# Designing a minibinder for a bacterial DUF5615 domain-containing protein

Target sequence: MKFLLDMGVGQSTAAFLRDRGHDAVHLRERGLQRLPDEEIIEEAQKEGRIILTHDLDFGRLIALSRKRLPSVITLRLDNMQATNVNHYVIEVLAQFSSALEAGALVSVNERAIRVRHLPIE

Starting binder sequence: QEEELIAIIPAEEVTEAPGPLPEEVRELMEEQGDNETYLYLLGESDRNYLRIVRKGDVFYIYRVRQ

Predicted structure:
Amino acid sequence: MKFLLDMGVGQSTAAFLRDRGHDAVHLRERGLQRLPDEEIIEEAQKEGRIILTHDLDFGRLIALSRKRLPSVITLRLDNMQATNVNHYVIEVLAQFSSALEAGALVSVNERAIRVRHLPIE
Amino acid sequence: QEEELIAIIPAEEVTEAPGPLPEEVRELMEEQGDNETYLYLLGESDRNYLRIVRKGDVFYIYRVRQ
């Protein structure tokens, strides 16, 4: 699967996803760390990438726009260290890869994974 | 991965009585909108999850085993 990781997620998580055979890039690796959220969404959409973020604004913007893509995974973990983040990301992909390919907003905390199918009506 | 339907609950019943579900899960279900899915962890075990699907005013609850 293809991912775009924002500044709220560690570059080691992008490397972890690449080691597992995914096409993952981080905003810092692309020099895109200063782009507004709307432009980051356009980049992800152009490249067919799932946004992996800690920022609630991506999901909100996608919902308001009524777009079907890109999918967004929003991490709301108490522990944002990479080993913990990686554990939950793998679980999201194992459980919801089809939903993410079809278009979904996925939010994650240590207790639950919430999935909303795009577009939000 | 295996899943088993274990309950069908009308949304109006989620808040009224203690059921077989933890209170924390019931509280999250109160916030679960139509056509949303939640996957809940049952304590420290990663092998047993609850998948809760809301369709209209009804919740379908599955136990998911890996």

All structures and binding effects described here are computed predictions, and however plausible, none has been measured.

## The binder's second and third strands

Q: What do the binder swaps Arg51Tyr and Gln66Tyr do to the starting design?

A: The variant is predicted to bind more weakly. Arg51, on the third strand, and Gln66, at the tail, originally hydrogen-bond to the target's helical Gln95 and Glu91, respectively. Losing these bonds may matter, but the variant's placement is too uncertain to tell.

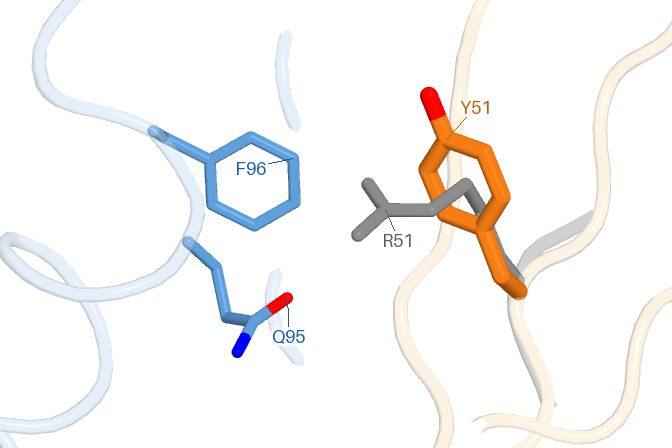
Arg51Tyr near target Gln95 and Phe96, with the old side chain gray, the new one orange and target residues blue. These views use one predicted model apiece and draw its polar contacts as dashes; only those that persist from model to model count as bonds in the text.

Q: How does the binder respond to Leu41Phe with Asp46Asn?

A: Predicted binding is about the same, so the parent sequence stays. On the second strand, Phe41 trades leucine's contact with target Tyr88 for target residues Glu110 through Ile113, while Asn46, in a loop, reaches target Glu91. Hydrogen bonds elsewhere both form and break, so gains and losses may cancel.

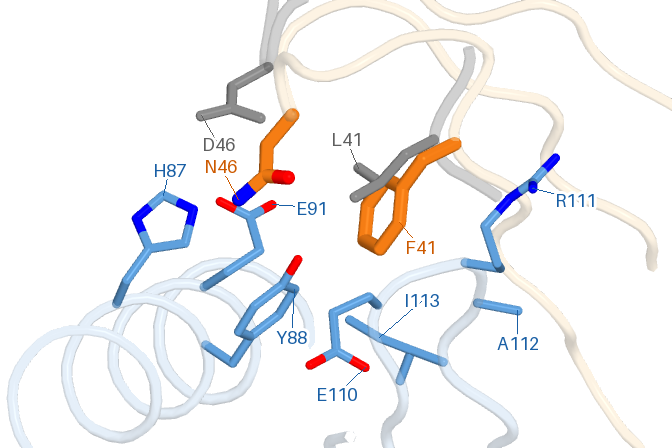
Leu41Phe and Asp46Asn beside target His87, Tyr88, Glu91 and Glu110 through Ile113.

Q: What about Glu36Asn, Leu39Arg and Leu41Phe together?

A: This combination is predicted to bind worse, and no reliable complex emerges. In the parent, Glu36 forms a salt bridge with target Arg114, and Leu39 nestles against target Gln95, Phe96 and Ile113. Removing the acid and putting a charge into a largely nonpolar site could both be costly.

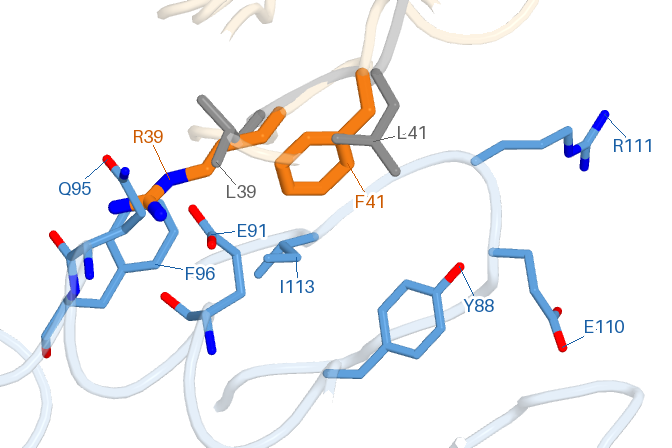
Leu39Arg and Leu41Phe, overlaid on the parent's pose, near target Tyr88, Phe96 and Ile113.

Q: How does Thr37Ile fare with Leu41Asp?

A: The model predicts weaker binding, with no dependable placement. Thr37 normally rests against target Phe96, and Leu41 against target Tyr88. Isoleucine seems compatible with an aromatic neighbour, so the likelier problem is aspartate's charge replacing a nonpolar contact.

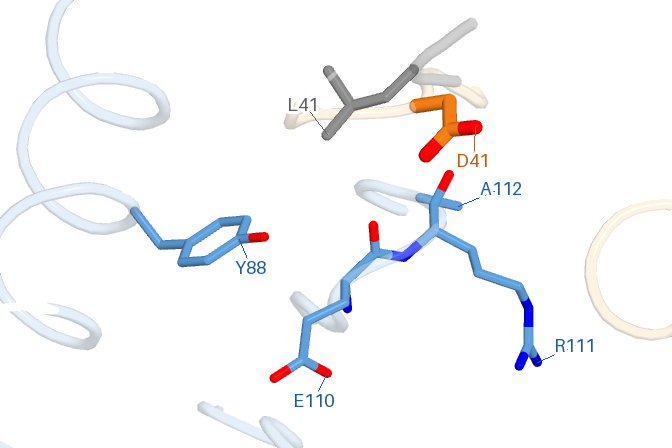
Leu41Asp near target Tyr88, Glu110, Arg111 and Ala112.

Q: And if Thr37Ile comes with Leu41Phe and Arg51Tyr?

A: The variant is predicted to bind more tightly and becomes the parent sequence. Ile37 keeps threonine's contact with target Phe96 and its backbone hydrogen bond to target Val115. Phe41 retains target Tyr88 and spreads onto Glu91 and Glu110 through Ile113. Tyr51 gives up arginine's bond to target Gln95 to lie against Phe96.

Broader hydrophobic contact seems to outweigh lost hydrogen bonds, including those from binder Gln1 and Gln66. No single swap earns the credit, since each has already appeared in a variant that brought no gain.

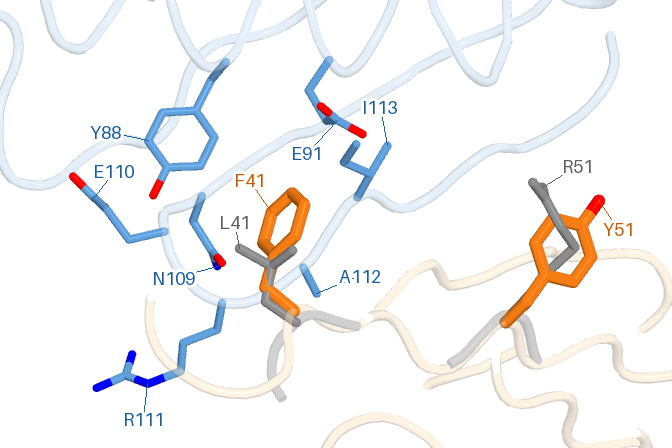
Leu41Phe and Arg51Tyr, with target Tyr88, Glu91 and Asn109 through Ile113.

## Around the paired strands

Q: What follows from Glu31Ala and Tyr38Arg?

A: Binding is predicted to be far worse, and the binder's position becomes uncertain. In the parent, helical Glu31 only grazes target Arg114, whereas Tyr38 lies against it and hydrogen-bonds to it. The swaps remove a negative charge and add a positive one near this arginine, plausibly causing repulsion.

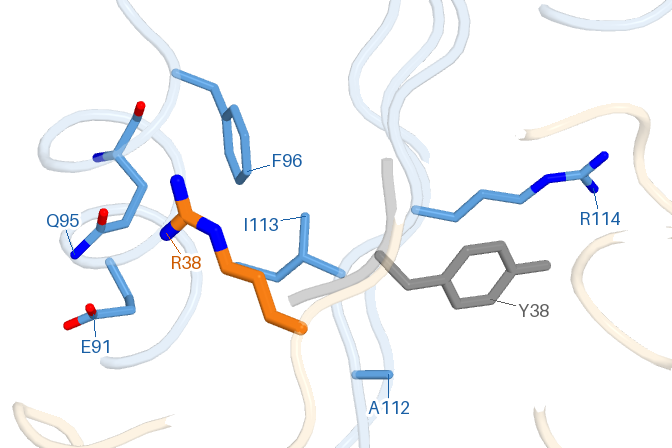
Tyr38Arg, overlaid on the parent's pose, near target Ala112, Ile113 and Arg114.

Q: What happens with Glu36Arg, Ile37Val and Phe41Asp?

A: This variant is predicted to bind much more weakly, with no convincing arrangement. Arg36 puts a like charge where glutamate paired with target Arg114, Val37 offers target Phe96 less surface, and Asp41 removes a widely connected ring. Their separate costs are unknown.

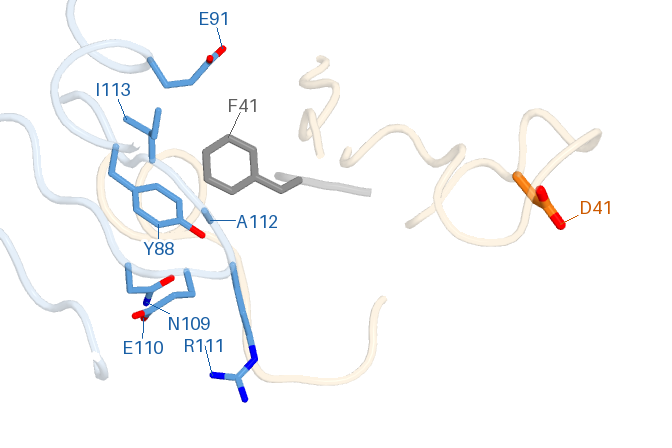
Phe41Asp, overlaid on the parent's pose, near target Tyr88, Glu91 and Asn109 through Ile113.

Q: What is the effect of Leu39Val plus Gln66Tyr?

A: Predicted binding weakens, and the complex is poorly defined. The shorter valine may not fill leucine's space among target Gln95, Phe96 and Ile113. Gln66 only brushes target Gln95 in this parent, but Gln66Tyr has now appeared in two weaker variants and cannot be cleared.

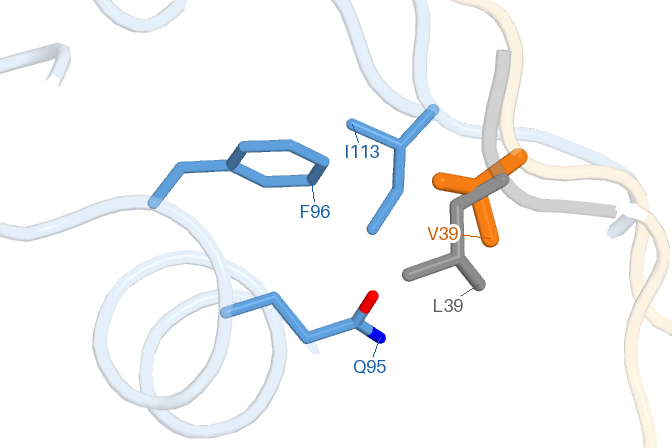
Leu39Val beside target Gln95, Phe96 and Ile113.

Q: How do Tyr51Arg and Arg63Leu affect the design?

A: Together they are predicted to bind worse, leaving the docking unresolved. Restoring arginine removes the ring that meets target Phe96, which may explain the loss. Arg63, on the fourth strand, has no lasting target contact, though its swap could affect the binder's fold.

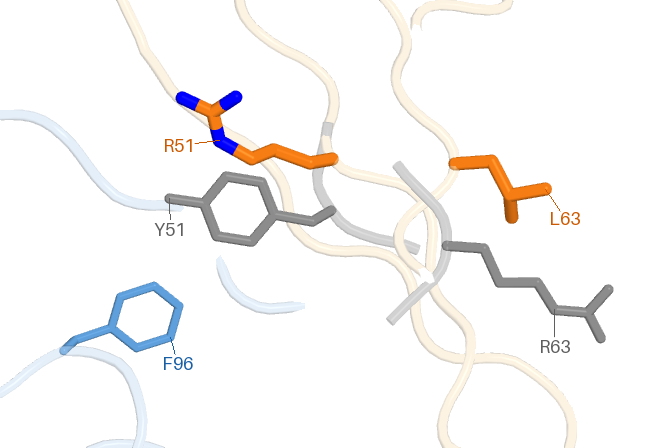
Tyr51Arg and Arg63Leu, with target Phe96.

## The binder's loops, helix and pairing strand

Q: What comes of the loop swaps Gly43Asp and Asp46Asn?

A: The pair is predicted to bind better and joins the parent sequence. Asp46 touches target His87 but sits near the like charge of target Glu91. Neutral Asn46 hydrogen-bonds to His87 and meets target Tyr88, while Phe41 loses target Glu110. Position 43 makes no regular target contact either way.

Relief of repulsion is a reasonable inference. However, Asp46Asn gave no net gain earlier alongside Leu41Phe, so its surroundings or Gly43Asp may matter.

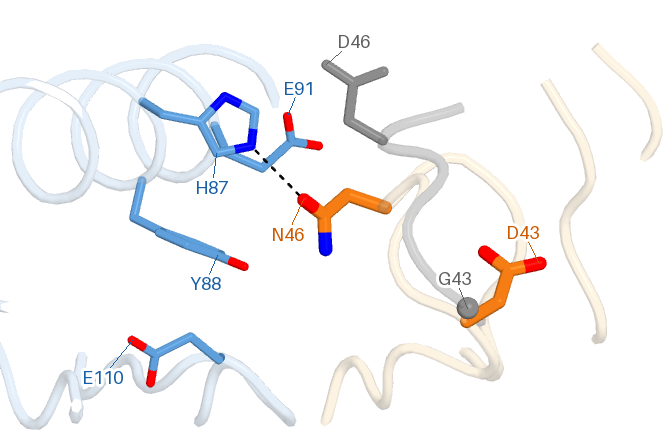
Asp46Asn and Gly43Asp near target His87, Tyr88, Glu91 and Glu110.

Q: What do Ile37Lys and Leu39Trp bring?

A: Much weaker binding is predicted, without a trustworthy structure. Both original side chains touch target Phe96, and their backbones pair with target Val115 and Ile113. Lysine brings charge to this nonpolar patch, and tryptophan may be too large for it.

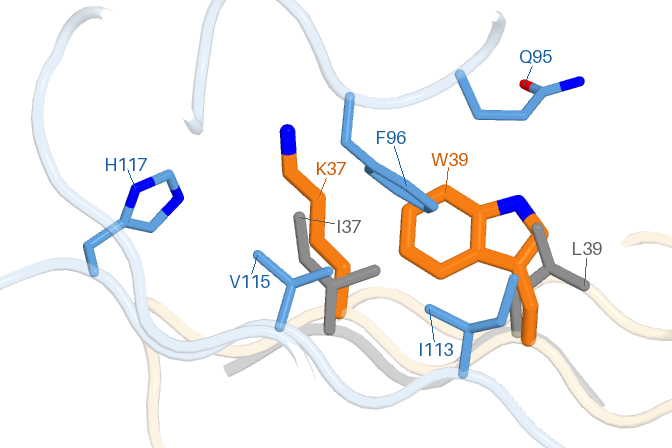
Leu39Trp and Ile37Lys near target Gln95, Phe96, Ile113, Val115 and His117.

Q: How does the design do with Pro20Asn and Leu28Ile?

A: It is predicted to bind more tightly, and both swaps are kept. Loop position 20 has no persistent target contact before or after, and helical position 28 loses a faint one with target Ala112. Phe41 now reaches target Glu91, but the contacts do not clearly explain the gain.

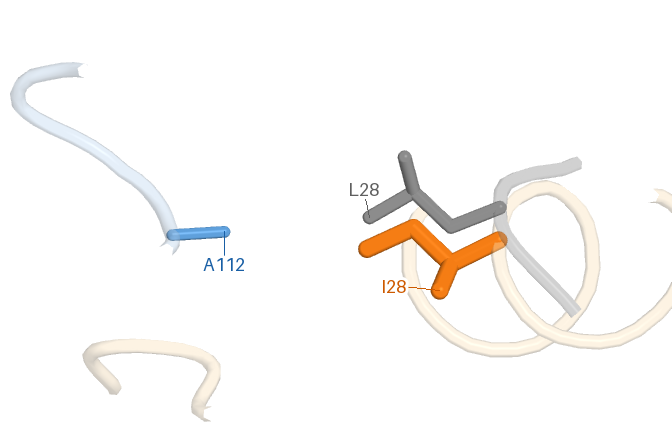
Leu28Ile with target Ala112.

Q: What about Asn35Thr with Ile37Tyr?

A: This variant is predicted to bind far worse and cannot be placed reliably. Asn35, on the second strand, only skims target Val115 and His117. The likelier cause is the bulky tyrosine, which may not fit where Ile37 meets target Phe96.

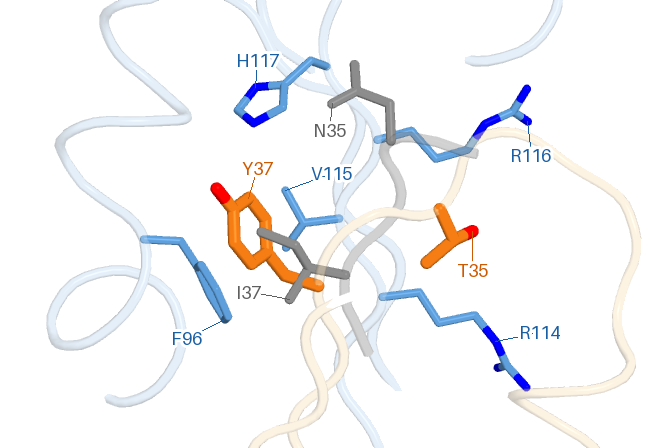
Ile37Tyr and Asn35Thr near target Phe96 and Arg114 through His117.

Q: What results from Glu36Gln and Phe41Asp?

A: Predicted binding is far weaker, with no clear binding mode. Glutamine resembles glutamate in shape but cannot form the salt bridge with target Arg114. Aspartate again replaces the ring spanning target Tyr88 and Ile113 and could repel target Glu91.

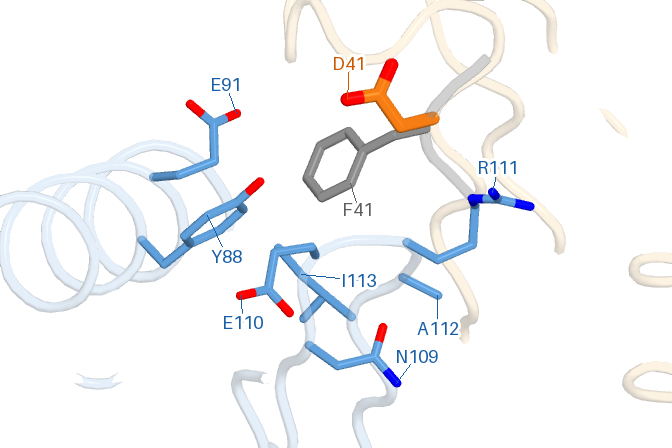
Phe41Asp, overlaid on the parent's pose, beside target Tyr88, Glu91 and Asn109 through Ile113.

Q: What changes with Met29Leu and Asn35Gly?

A: The variant is predicted to bind better and becomes the parent sequence. Neither residue at helical position 29 keeps contact with the target. Gly35 retains only a light touch on target His117, and Phe41 loses target Glu91. These contacts do not explain the improvement, which might arise within the binder's own fold.

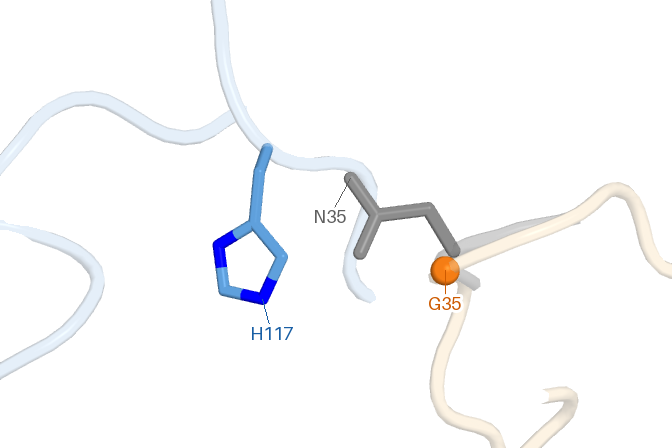
Asn35Gly next to target His117.

Q: How does Glu36Ala fare with Leu39Tyr?

A: The pair is predicted to bind much worse, and its orientation is unresolved. Alanine cannot reproduce glutamate's salt bridge with target Arg114 or, probably, its contact with target Arg116. Tyrosine may also crowd leucine's site.

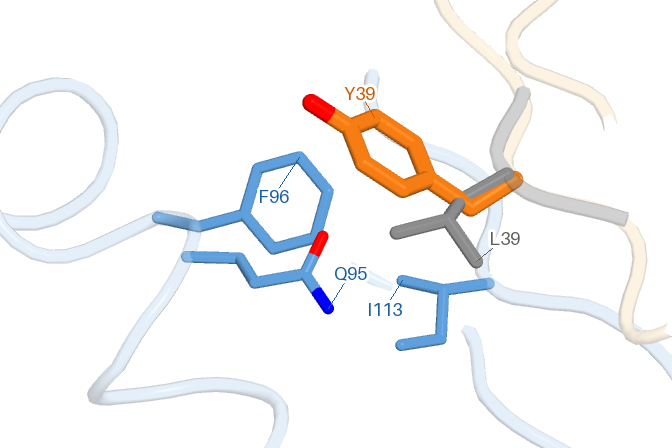
Leu39Tyr beside target Gln95, Phe96 and Ile113.

## The whole interface

The best design carries Pro20Asn, Leu28Ile, Met29Leu, Asn35Gly, Thr37Ile, Leu41Phe, Gly43Asp, Asp46Asn and Arg51Tyr. It is predicted to bind far better than the starting design, with a confidently modelled interface.

Final binder sequence: QEEELIAIIPAEEVTEAPGNLPEEVREILEEQGDGEIYLYFLDESNRNYLYIVRKGDVFYIYRVRQ

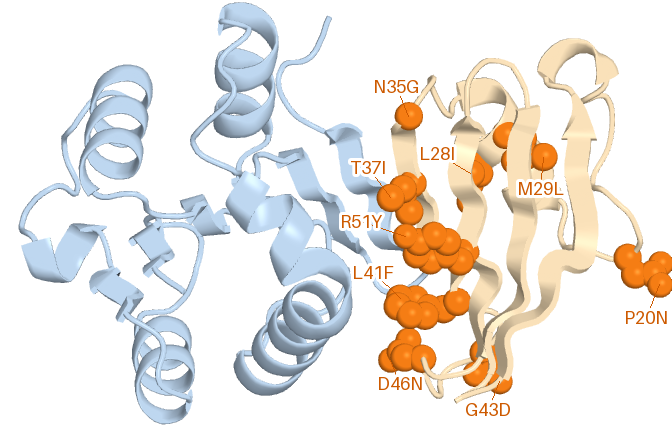
The final complex, with the target pale blue, the binder pale orange and side chains that differ from the start as orange spheres.

The predictions favor a binder strand whose backbone at positions 37, 39 and 41 pairs with target Val115, Ile113 and Arg111. The preferred side chains there are isoleucine against target Phe96, leucine between Phe96 and Ile113, and phenylalanine between Tyr88 and Ile113. On the strand's other face, binder Glu36 and Tyr38 engage target Arg114, and Tyr40 meets target Arg111. Along the target's helix, the favored design offers neutral Asn46 to His87, Tyr49 to Gln95 and Tyr51 to Phe96.

The predictions argue against charges at binder positions 37, 39 and 41, large rings at 37 or 39, valine at 39, arginine at 38 and losing the acid at 36. Because every variant combines swaps, these preferences are inferences about individual positions.